Student: The target is 1,4-alpha-glucan branching enzyme from Alphaproteobacteria, and the binder is an antibody Fv.
Target sequence: MSSAHPETDHDRIREWAESHGGRPAKVETEGEGGILRLDFQEPDEDLIEIDWTEFFEIFEDRKLALLLPEGRDSRFNKFVSRD
Starting design, heavy-chain then light-chain: VH: EVQLQQSGPELVRPGASMKISCKASGYTFTAYDMNWVKQSHGKNLEWIGLIDPLLGSTSYNQKFKGKATLTVDKSSSTAYMELLSLTSEDSAVYYCARMITGNPGLNAMDYWGQGTTLTVSS VL: QAVVTQESALTTSPGETVTLTCRSSTGALTTDDYVNWVQEKPDHLFTGLIGGENARLPGVPARFSGSLIGDKAALTITGAQTEDEAIYFCALVSFDTTVFGGGTKLTVL

In silico complex, binder last:
């Protein structure tokens, strides 16, 4: 019954994240750039907070979309490829 | 240290209602979803539902709609599950389990309460 | 809706590598699915092991790893230890539901 759809608009993503207590972040990898995250919890050692400018630069460079829940209001989200 | 302390075992009569508590400590209560799980016959796990203590939203397994009601008290960092119209089928061990959410790499039930045994008998 | 199926029991020995599997009735499990692995030890002691994208949860020993193998999710214990004797559940986690498998009892002899 539940569904979600991809979102790519930067203002809508930022507004959604901030209204749900989320902050832009990444997980460092040995490779280039790290993996995008939204941080809704206490910081951990592997999660680096970044600003929205850097967040959306990575988001666009990797052609991502953010799959947001429809129906129940939730913090659940998933980064997917725009393909 | 993250801890989820559940209320003690209960023996109740058929038709009664009862409420199980789950007191959280060692973390920011509103930052995580709280799940409730039923364990029957010492093995089978059934997800009952969850509550998001920040947003106040709930989701229920269809099987438990009308049976279970989930609430929280943010001021005491306590989650509650009320079970209604109890029958012998409700005899089980019930757990609360914290869920990391919003981080797809880690979406998981990481810490669980010790369990609350419910026995429904006449 | 999904039925999540696990081996009912497996036996291994200390030092061996053992793999537990988890499959869904609705189709192949992929990187789009969030599969959790949870350990139950005696006296109702539940501990999360593996999170949604096969991430090992903090404090979980390195011998535990999650993966996708063919159409199934897998939990691999590399170098099993006697204290790994437990029941292991997988669960399919989505934003509004969770479905548990039947659990695999692992015996370490």
């Amino acid at each position: 019954m539940s569904s979600a759809h991809p979102e790519t608009d930067h203002d809508r993503i930022r507004e959604w994240a901030e209204s749900h207590g989320g902050r832009p972040a990444k997980v460092e990898t040995e490779g280039e750039g790290g993996i995008l995250r939204l941080d809704f919890q206490e910081p951990d050692e592997d999660l680096i907070e970044i600003d929205w400018t850097e967040f959306f630069e990575i988001f666009e460079d990797r052609k991502l979309a953010l799959l947001l829940p429809e129906g129940r209001d939730s913090r659940f989200n998933k980064f997917v490829s725009r393909d | 240290e993250v801890q989820l302390q559940q209320s003690g075992p209960e023996l109740v009569r058929p038709g009664a209602s009862m409420k199980i508590s789950c007191k959280a400590s060692g973390y920011t209560f509103t930052a995580y979803d709280m799940n409730w799980v039923k364990q029957s016959h010492g093995k089978n796990l059934e997800w009952i539902g969850l509550i998001d203590p920040l947003l106040g939203s709930t989701s229920y397994n269809q099987k438990f709609k009308g049976k279970a009601t989930l609430t929280v008290d943010k001021s005491s960092s306590t989650a509650y599950m009320e079970l209604l119209s109890l029958t012998s089928e409700d005899s089980a061990v019930y757990y609360c389990a914290r869920m990391i959410t919003g981080n797809p790499g880690l979406n998981a039930m990481d810490y669980w309460g010790q369990g609350t045994t419910l026995t429904v008998s006449s | 809706q999904a039925v999540v199926t696990q081996e009912s029991a497996l036996t291994t020995s200390p030092g061996e590598t053992v793999t537990l599997t988890c499959r869904s009735s609705t189709g192949a499990l992929t990187t789009d699915d969030y599969v959790n692995w949870v350990q139950e030890k005696p006296d109702h002691l539940f501990t999360g092991l593996i999170g949604g994208e096969n991430a090992r949860l903090p404090g979980v020993p390195a011998r535990f790893s999650g993966s996708l193998i063919g159409d199934k999710a897998a939990l691999t214990i590399t170098g099993a230890q006697t204290e790994d004797e437990a029941i292991y559940f997988c669960a399919l986690v989505s934003f509004d539901t969770t479905v548990f498998g039947g659990g695999t009892k692992l015996t370490v002899l």
Nothing here was measured: every statement about binding is inferred from predicted structures. Counting residues in order along each chain, step 1 is heavy-chain S59→T + heavy-chain G102→P + light-chain S94→H. What did the old residues touch, and how does the trio fare?

Tutor: S59, in CDR-H2, lightly brushes target R72. G102, in CDR-H3, sits loosely near target L38, F40, R75, F76 and N77. S94, in CDR-L3, has no lasting contact. The trio is inferior by the score, so the starting design remains the running best. The model settles on no clear placement for the new side chains. Proline may stiffen a loop that needs glycine's freedom, but the three swaps are not separated.

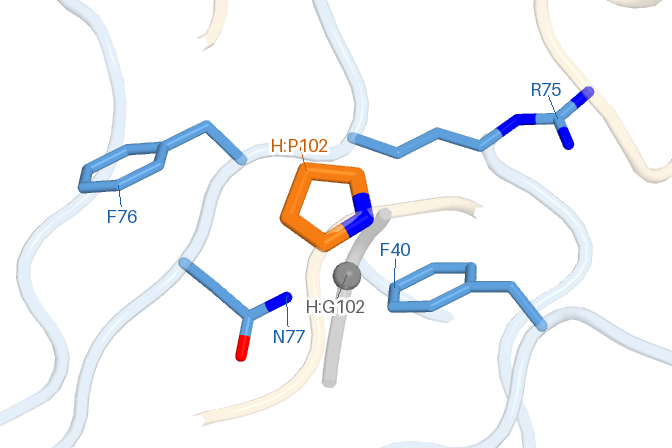
Heavy-chain G102→P near target F40, R75, F76 and N77, with the old side chain gray, the new one orange and the target's residues blue. The close-ups each come from a single predicted structure, whose polar contacts are dashed; a bond that most other predictions lack is treated as absent in the text.

Student: Step 2 is a single swap in CDR-L3, light-chain F95→L. What is F95 doing?

Tutor: A great deal. Its ring lies against target S2, P69, R72, S74 and F76, and its backbone hydrogen-bonds to R72. With leucine, predicted affinity decreases, and the running best stands. No reliable pose emerges for L95. Leucine is still greasy but has no aromatic ring, so the flat ring itself probably matters here.

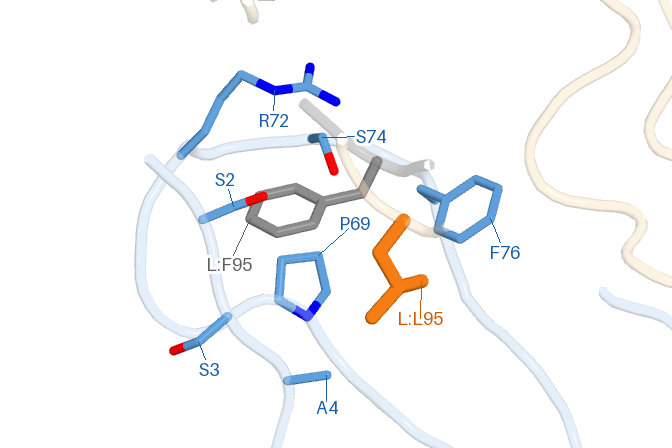
Light-chain F95→L with target S2, P69, R72, S74 and F76 among the residues drawn.

Student: Step 3 moves to CDR-H1, with heavy-chain A31→P + Y32→F. What was there before?

Tutor: A31 uses its backbone to hydrogen-bond to target Q41 and R75, while the ring of Y32 rests on Q41. The pair brings a predicted loss and is dropped. The new contacts can't be read with confidence. Proline restricts the backbone, which is just what A31 was using, so that is one plausible cause. Y32→F, which removes only a hydroxyl, can't be judged separately.

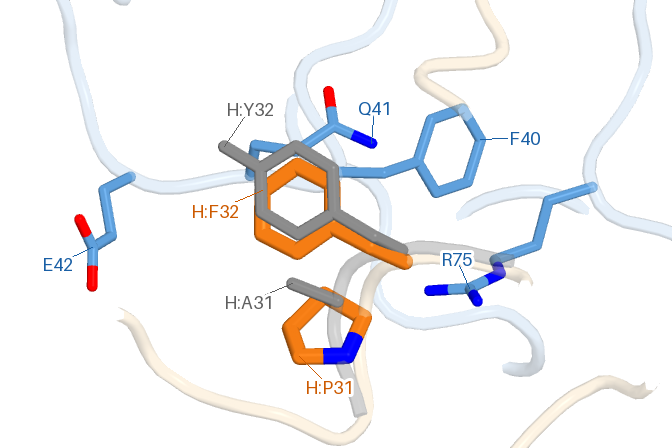
Heavy-chain A31→P and Y32→F laid onto the earlier design's pose, near target F40, Q41, E42 and R75.

Student: Step 4 is heavy-chain G105→R, in CDR-H3. Does G105 touch anything?

Tutor: Nothing steadily. The swap leaves predicted affinity about where it was, and the running best is kept. R105 only grazes target R37. Both side chains are positively charged, which may be why the longer reach earns nothing.

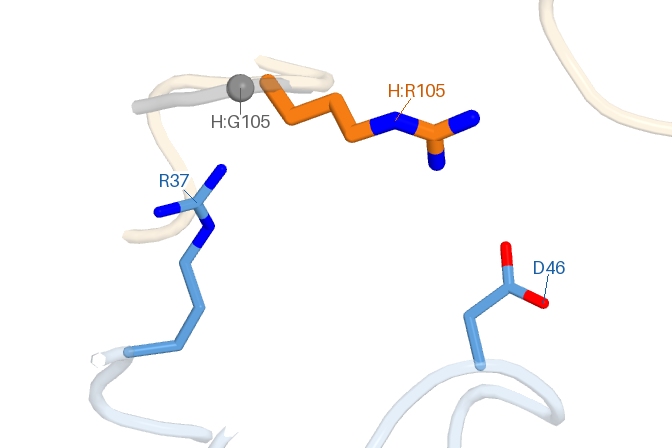
Heavy-chain G105→R with target R37 and D46.

Student: Step 5 is heavy-chain Y32→L + S59→W + P104→W. What do those three positions contribute?

Tutor: Y32 lies on target Q41, S59 brushes R72, and P104, in CDR-H3, lightly meets R37, N77 and K78. Together the swaps are inferior by the score, and they go no further. The model offers no dependable pose for any of them. Losing the ring at 32 or crowding from two bulky tryptophans could each be to blame, and this step can't say which.

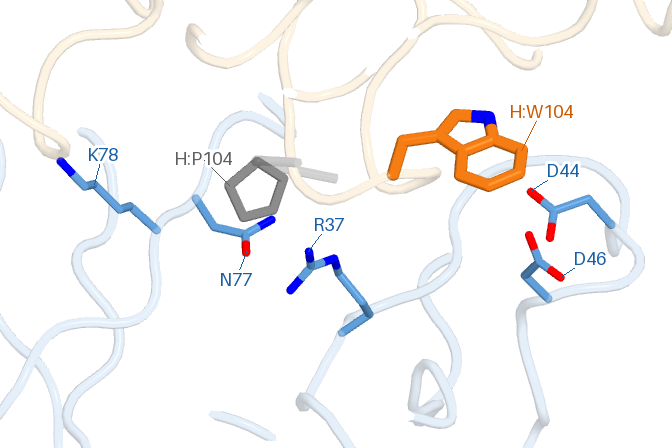
Heavy-chain P104→W laid onto the earlier design's pose, with target R37, D44, D46, N77 and K78.

Student: Step 6 is heavy-chain L54→N, alone, in CDR-H2. What does L54 rest on?

Tutor: It lies against target R75. Predicted affinity decreases with asparagine, so L54 stays. N54 has no well-defined position in the model. Asparagine is polar and offers less greasy surface to cover the long arginine side chain, which is the likely problem.

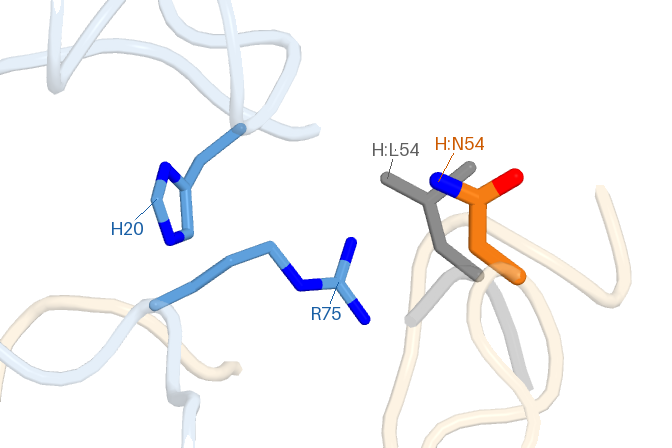
Heavy-chain L54→N laid onto the earlier design's pose, with target H20 and R75.

Student: Step 7 is heavy-chain T28→Q + light-chain S94→L. What is at stake?

Tutor: T28, in CDR-H1, hydrogen-bonds to target E42 through both its side chain and its backbone. S94 has no steady partner. The result is a predicted loss, and the running best is unchanged. Neither new residue is placed with confidence. Glutamine can also hydrogen-bond, so the contacts don't really explain the drop.

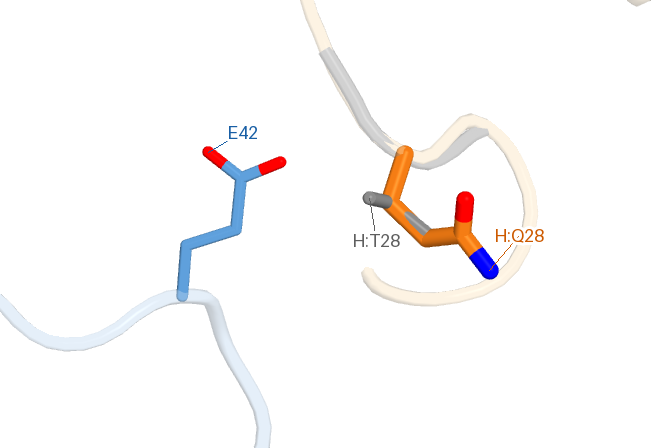
Heavy-chain T28→Q laid onto the earlier design's pose, beside target E42.

Student: Step 8 is heavy-chain G102→S + G105→R + light-chain A55→G. Two of these positions are familiar. What about A55?

Tutor: A55, in CDR-L2, has no steady target contact, nor does G105, and G102 makes only its loose touches. This trio is superior by the score and becomes the running best. S102 now packs against target F40 and R75, its side chain hydrogen-bonds to E42, and its backbone bonds to E42 and N77. R105 forms a salt bridge with D44, although it also sits near the like-charged R37. G55 still touches nothing. A small polar serine suits this mixed patch, but the credit can't be divided. We know only that R105 by itself changed nothing in the starting design.

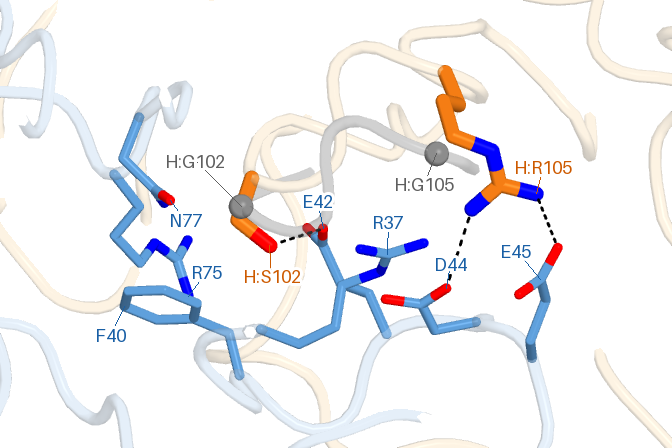
Heavy-chain G102→S and G105→R with target R37, F40, E42, D44, E45, R75 and N77.

Student: From that new design, step 9 is heavy-chain T30→S + Y32→Q + light-chain D96→Y. What do the old residues do?

Tutor: T30 makes a backbone hydrogen bond to target R75. Y32 now lies on E42 and P43. D96, in CDR-L3, hydrogen-bonds to S2 and rests on R72. Predicted affinity decreases sharply, and the step 8 design stays in place. The new side chains have no trustworthy pose. The swaps remove a ring at 32 and a negative charge close to R72, and either loss could hurt.

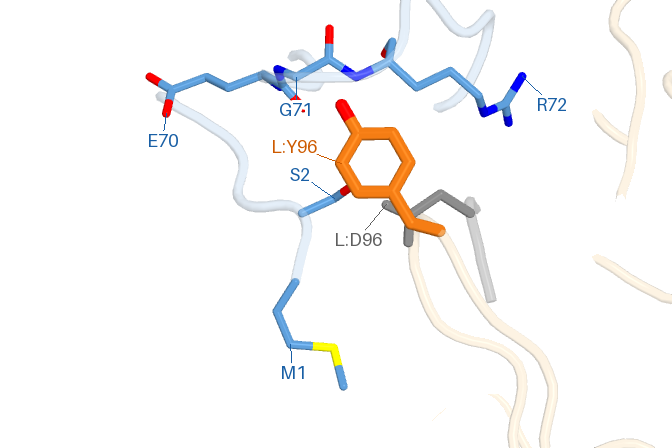
Light-chain D96→Y laid onto the earlier design's pose, with target M1, S2, E70, G71 and R72.

Student: Step 10 is heavy-chain S102→E, on its own. S102 had bonds to E42 and N77 and packing on F40 and R75. Can glutamate take over?

Tutor: By the predictions, no: it is far inferior by the score, and S102 is kept. No stable arrangement is modelled for E102. Glutamate brings a negative charge close to target E42, which is also negative, so repulsion is the likely reason.

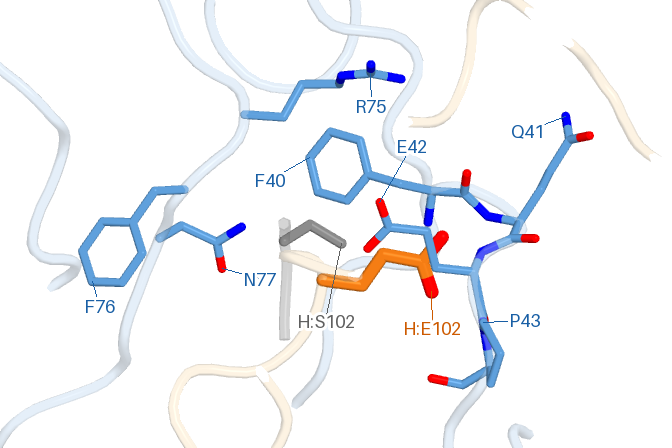
Heavy-chain S102→E laid onto the earlier design's pose, with target F40, Q41, E42, P43, R75, F76 and N77.

Student: Step 11 is heavy-chain A31→G + S57→N + L106→G. What do those three hold?

Tutor: A31 sits on target Q41 and makes a backbone hydrogen bond to R75. S57, in CDR-H2, packs against R72 and uses its side chain to hydrogen-bond to R72 and to the backbone of D73. L106, in CDR-H3, lightly meets P43. The outcome is a large predicted loss, and all three swaps are discarded. The modelled contacts are too uncertain to read. Two added glycines may make the loops too flexible, though N57 could be at fault as well.

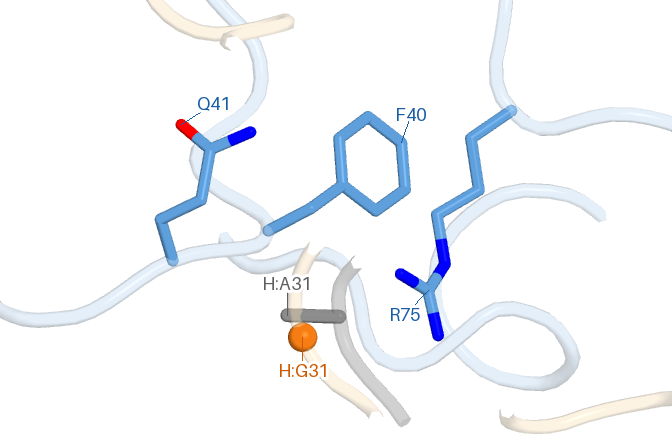
Heavy-chain A31→G with target F40, Q41 and R75.

Student: Step 12 returns to CDR-L3 with light-chain F95→Y, alone. F95 still packs on S2, P69, S74 and F76, and its backbone bonds to R72. What does tyrosine do?

Tutor: Predicted affinity increases, and Y95 enters the running best. The ring keeps its packing and also covers R72, and the backbone bond to R72 survives. The side chain now hydrogen-bonds to the backbone of target S3 and G71. A few heavy-chain hydrogen bonds, from T28, T101 and S102 to Q41 or E42, disappear in the model. The added hydroxyl probably more than makes up for them.

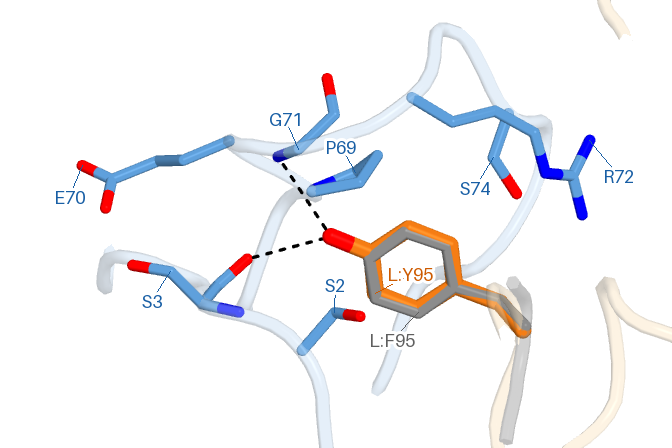
Light-chain F95→Y with target S2, S3, P69, E70, G71, R72 and S74.

Student: Step 13 is heavy-chain A31→G + R98→S + light-chain Y95→L. What would be given up?

Tutor: A31 has light contacts with target F40, E42 and R75, and R98, in CDR-H3, has no steady one. Y95 has all the packing and hydrogen bonds just described. The trio is far inferior by the score, so Y95 and its neighbors stay. The new side chains can't be placed reliably. Leucine lacks both ring and hydroxyl, and it also lost when tried alone against F95, so it is a strong suspect, though not an isolated one.

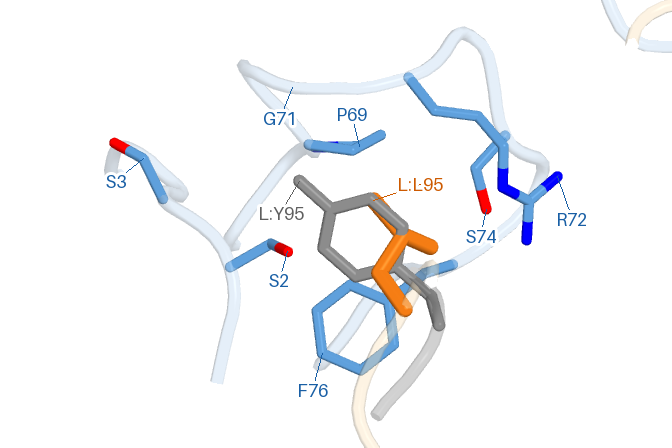
Light-chain Y95→L laid onto the earlier design's pose, with target S2, S3, P69, G71, R72, S74 and F76.

Student: Step 14 is heavy-chain L50→N + P53→L + light-chain Y95→Q. What do L50 and P53 touch?

Tutor: Both are in CDR-H2. L50 packs against target R72, and P53 brushes R75. Y95 is as before. It is a large predicted loss, and the running best holds. The model is unsure where any of the three would sit. Glutamine is polar but has no ring, and N50 gives up greasy surface. Either fits the result.

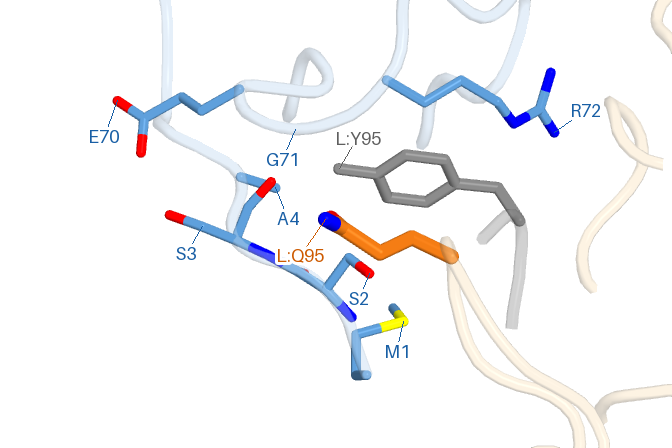
Light-chain Y95→Q laid onto the earlier design's pose, with target M1, S2, S3, A4, E70, G71 and R72.

Student: Step 15 is heavy-chain L50→I + L54→F. L50 rests on R72 and L54 on R75. What happens?

Tutor: The pair is superior by the score and becomes the running best. I50 still packs on target R72. F54 spreads over H20, G21 and R75. Elsewhere, heavy-chain S59 now packs on R72, and the side chain of light-chain D96 hydrogen-bonds to R72's backbone. The larger aromatic face of F54 is the likelier source of the gain, since I50 keeps the old contact, but the two weren't tested apart.

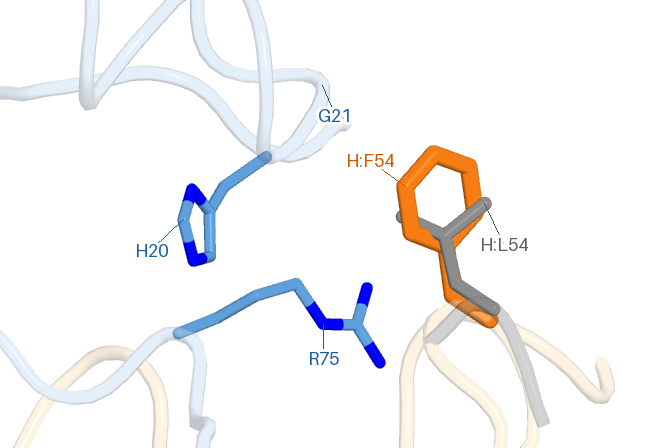
Heavy-chain L54→F with target H20, G21 and R75.

Student: Step 16 is next door: heavy-chain L55→W, alone. L55 packs on H20, D73, S74 and R75. Is a bigger ring useful here too?

Tutor: Not in the predictions: affinity is expected to fall steeply, and L55 stays. W55 still packs on target H20 and R75 but leaves D73 and S74, while F54 loses its contacts with H20, G21 and R75. The bulky tryptophan seems to take the space F54 was using.

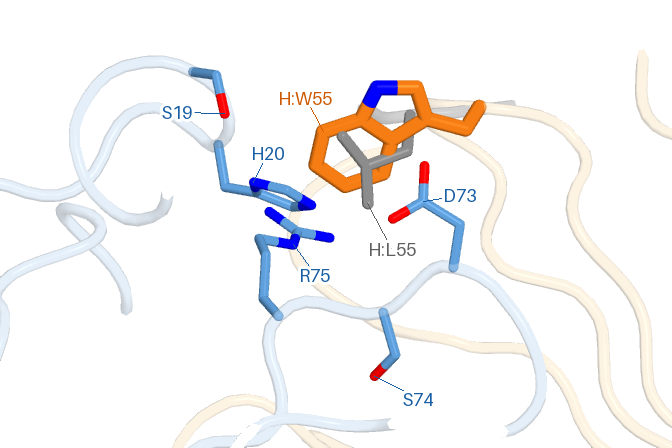
Heavy-chain L55→W with target S19, H20, D73, S74 and R75.

Student: Step 17 is heavy-chain R105→K. R105 now has salt bridges to D44 and E45, and it packs on R37 despite the like charge. Does lysine keep that up?

Tutor: The score barely notices the swap, and R105 is retained. K105 has no steady target contact at all, even though it carries the same charge. Those salt bridges therefore seem to add little to predicted affinity, perhaps because nearby R37 offsets them.

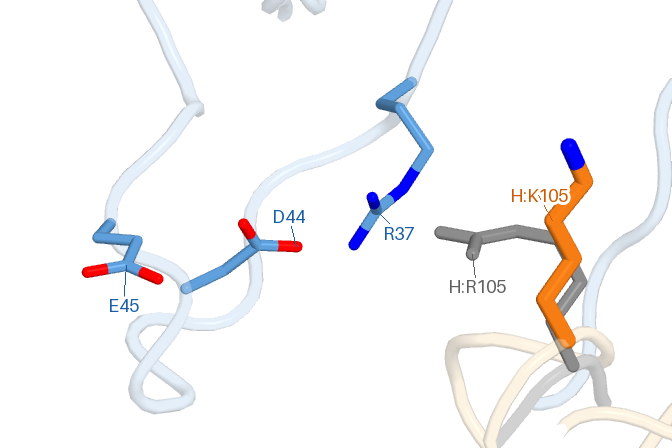
Heavy-chain R105→K with target R37, D44 and E45.

Student: Step 18 is heavy-chain Y32→L + light-chain Y95→R. What do the two tyrosines hold now?

Tutor: Y32 lies on target P43. Y95 packs on S2, P69, G71, R72, S74 and F76, its side chain hydrogen-bonds to the backbone of S3, E70 and G71, and its backbone bonds to R72. Replacing both gives a severe predicted loss, and the pair is rejected. Neither new residue finds a convincing pose. Both rings are gone, and R95 brings a positive charge near R72, which is positive too.

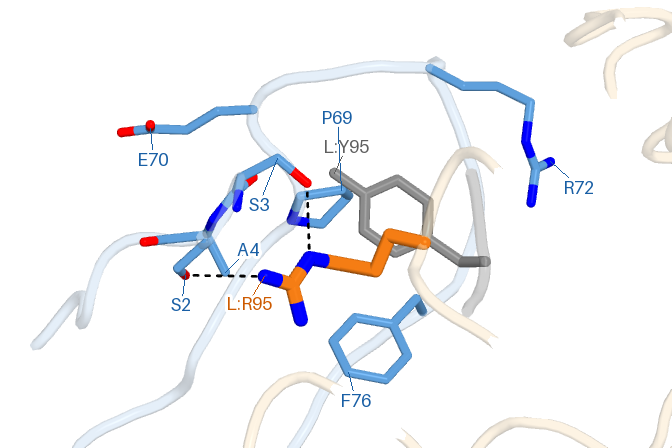
Light-chain Y95→R with target S2, S3, A4, P69, E70, R72 and F76.

Student: So which design ends up as the overall best?

Tutor: The one from step 15. It carries heavy-chain L50→I, L54→F, G102→S and G105→R, with light-chain A55→G and F95→Y, and it is predicted to be far superior to the start.
Final design, heavy-chain then light-chain: VH: EVQLQQSGPELVRPGASMKISCKASGYTFTAYDMNWVKQSHGKNLEWIGIIDPFLGSTSYNQKFKGKATLTVDKSSSTAYMELLSLTSEDSAVYYCARMITSNPRLNAMDYWGQGTTLTVSS VL: QAVVTQESALTTSPGETVTLTCRSSTGALTTDDYVNWVQEKPDHLFTGLIGGENGRLPGVPARFSGSLIGDKAALTITGAQTEDEAIYFCALVSYDTTVFGGGTKLTVL

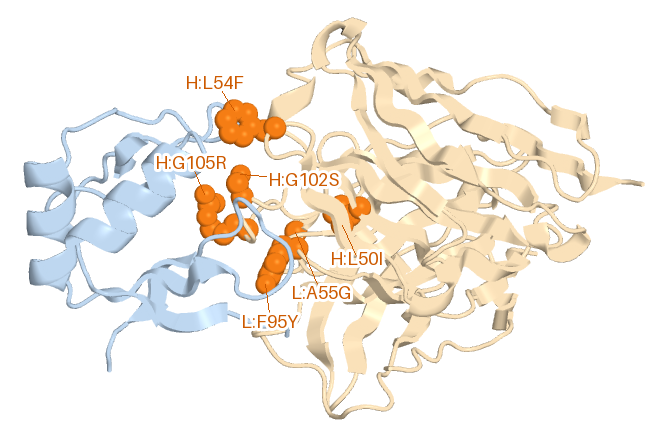
The whole final complex, with the target pale blue, the binder pale orange and the side chains that differ from the start shown as orange spheres.

Student: What, then, does this target want from a binder?

Tutor: The predictions favor covering the arginines, R72 and R75, with rings, greasy side chains and negative charge. Light-chain 95 is the clearest case. It wants an aromatic ring, and tyrosine does better than phenylalanine because, it seems, its hydroxyl reaches the target's backbone. Leucine loses there on its own, and glutamine and arginine appear only in losing combinations.

In CDR-H2, heavy-chain 54 favors a broad greasy side chain. Asparagine loses, and phenylalanine belongs to a winning pair. Position 55 should stay leucine, because tryptophan disturbs its neighbor. Isoleucine works at 50, and S57 is worth keeping for its bonds to R72 and D73. Heavy-chain D33 and D52 form salt bridges with the arginines. They were never varied, so their value is only inferred.

In CDR-H3, position 102 favors a small polar serine, and a negative charge beside E42 should be avoided. Position 105 is forgiving: glycine and arginine scored alike in the starting design, as did arginine and lysine in the final one.

In CDR-H1, the safest course is to keep A31 and Y32. Every combination that changed either one lost, though none shows which swap was responsible.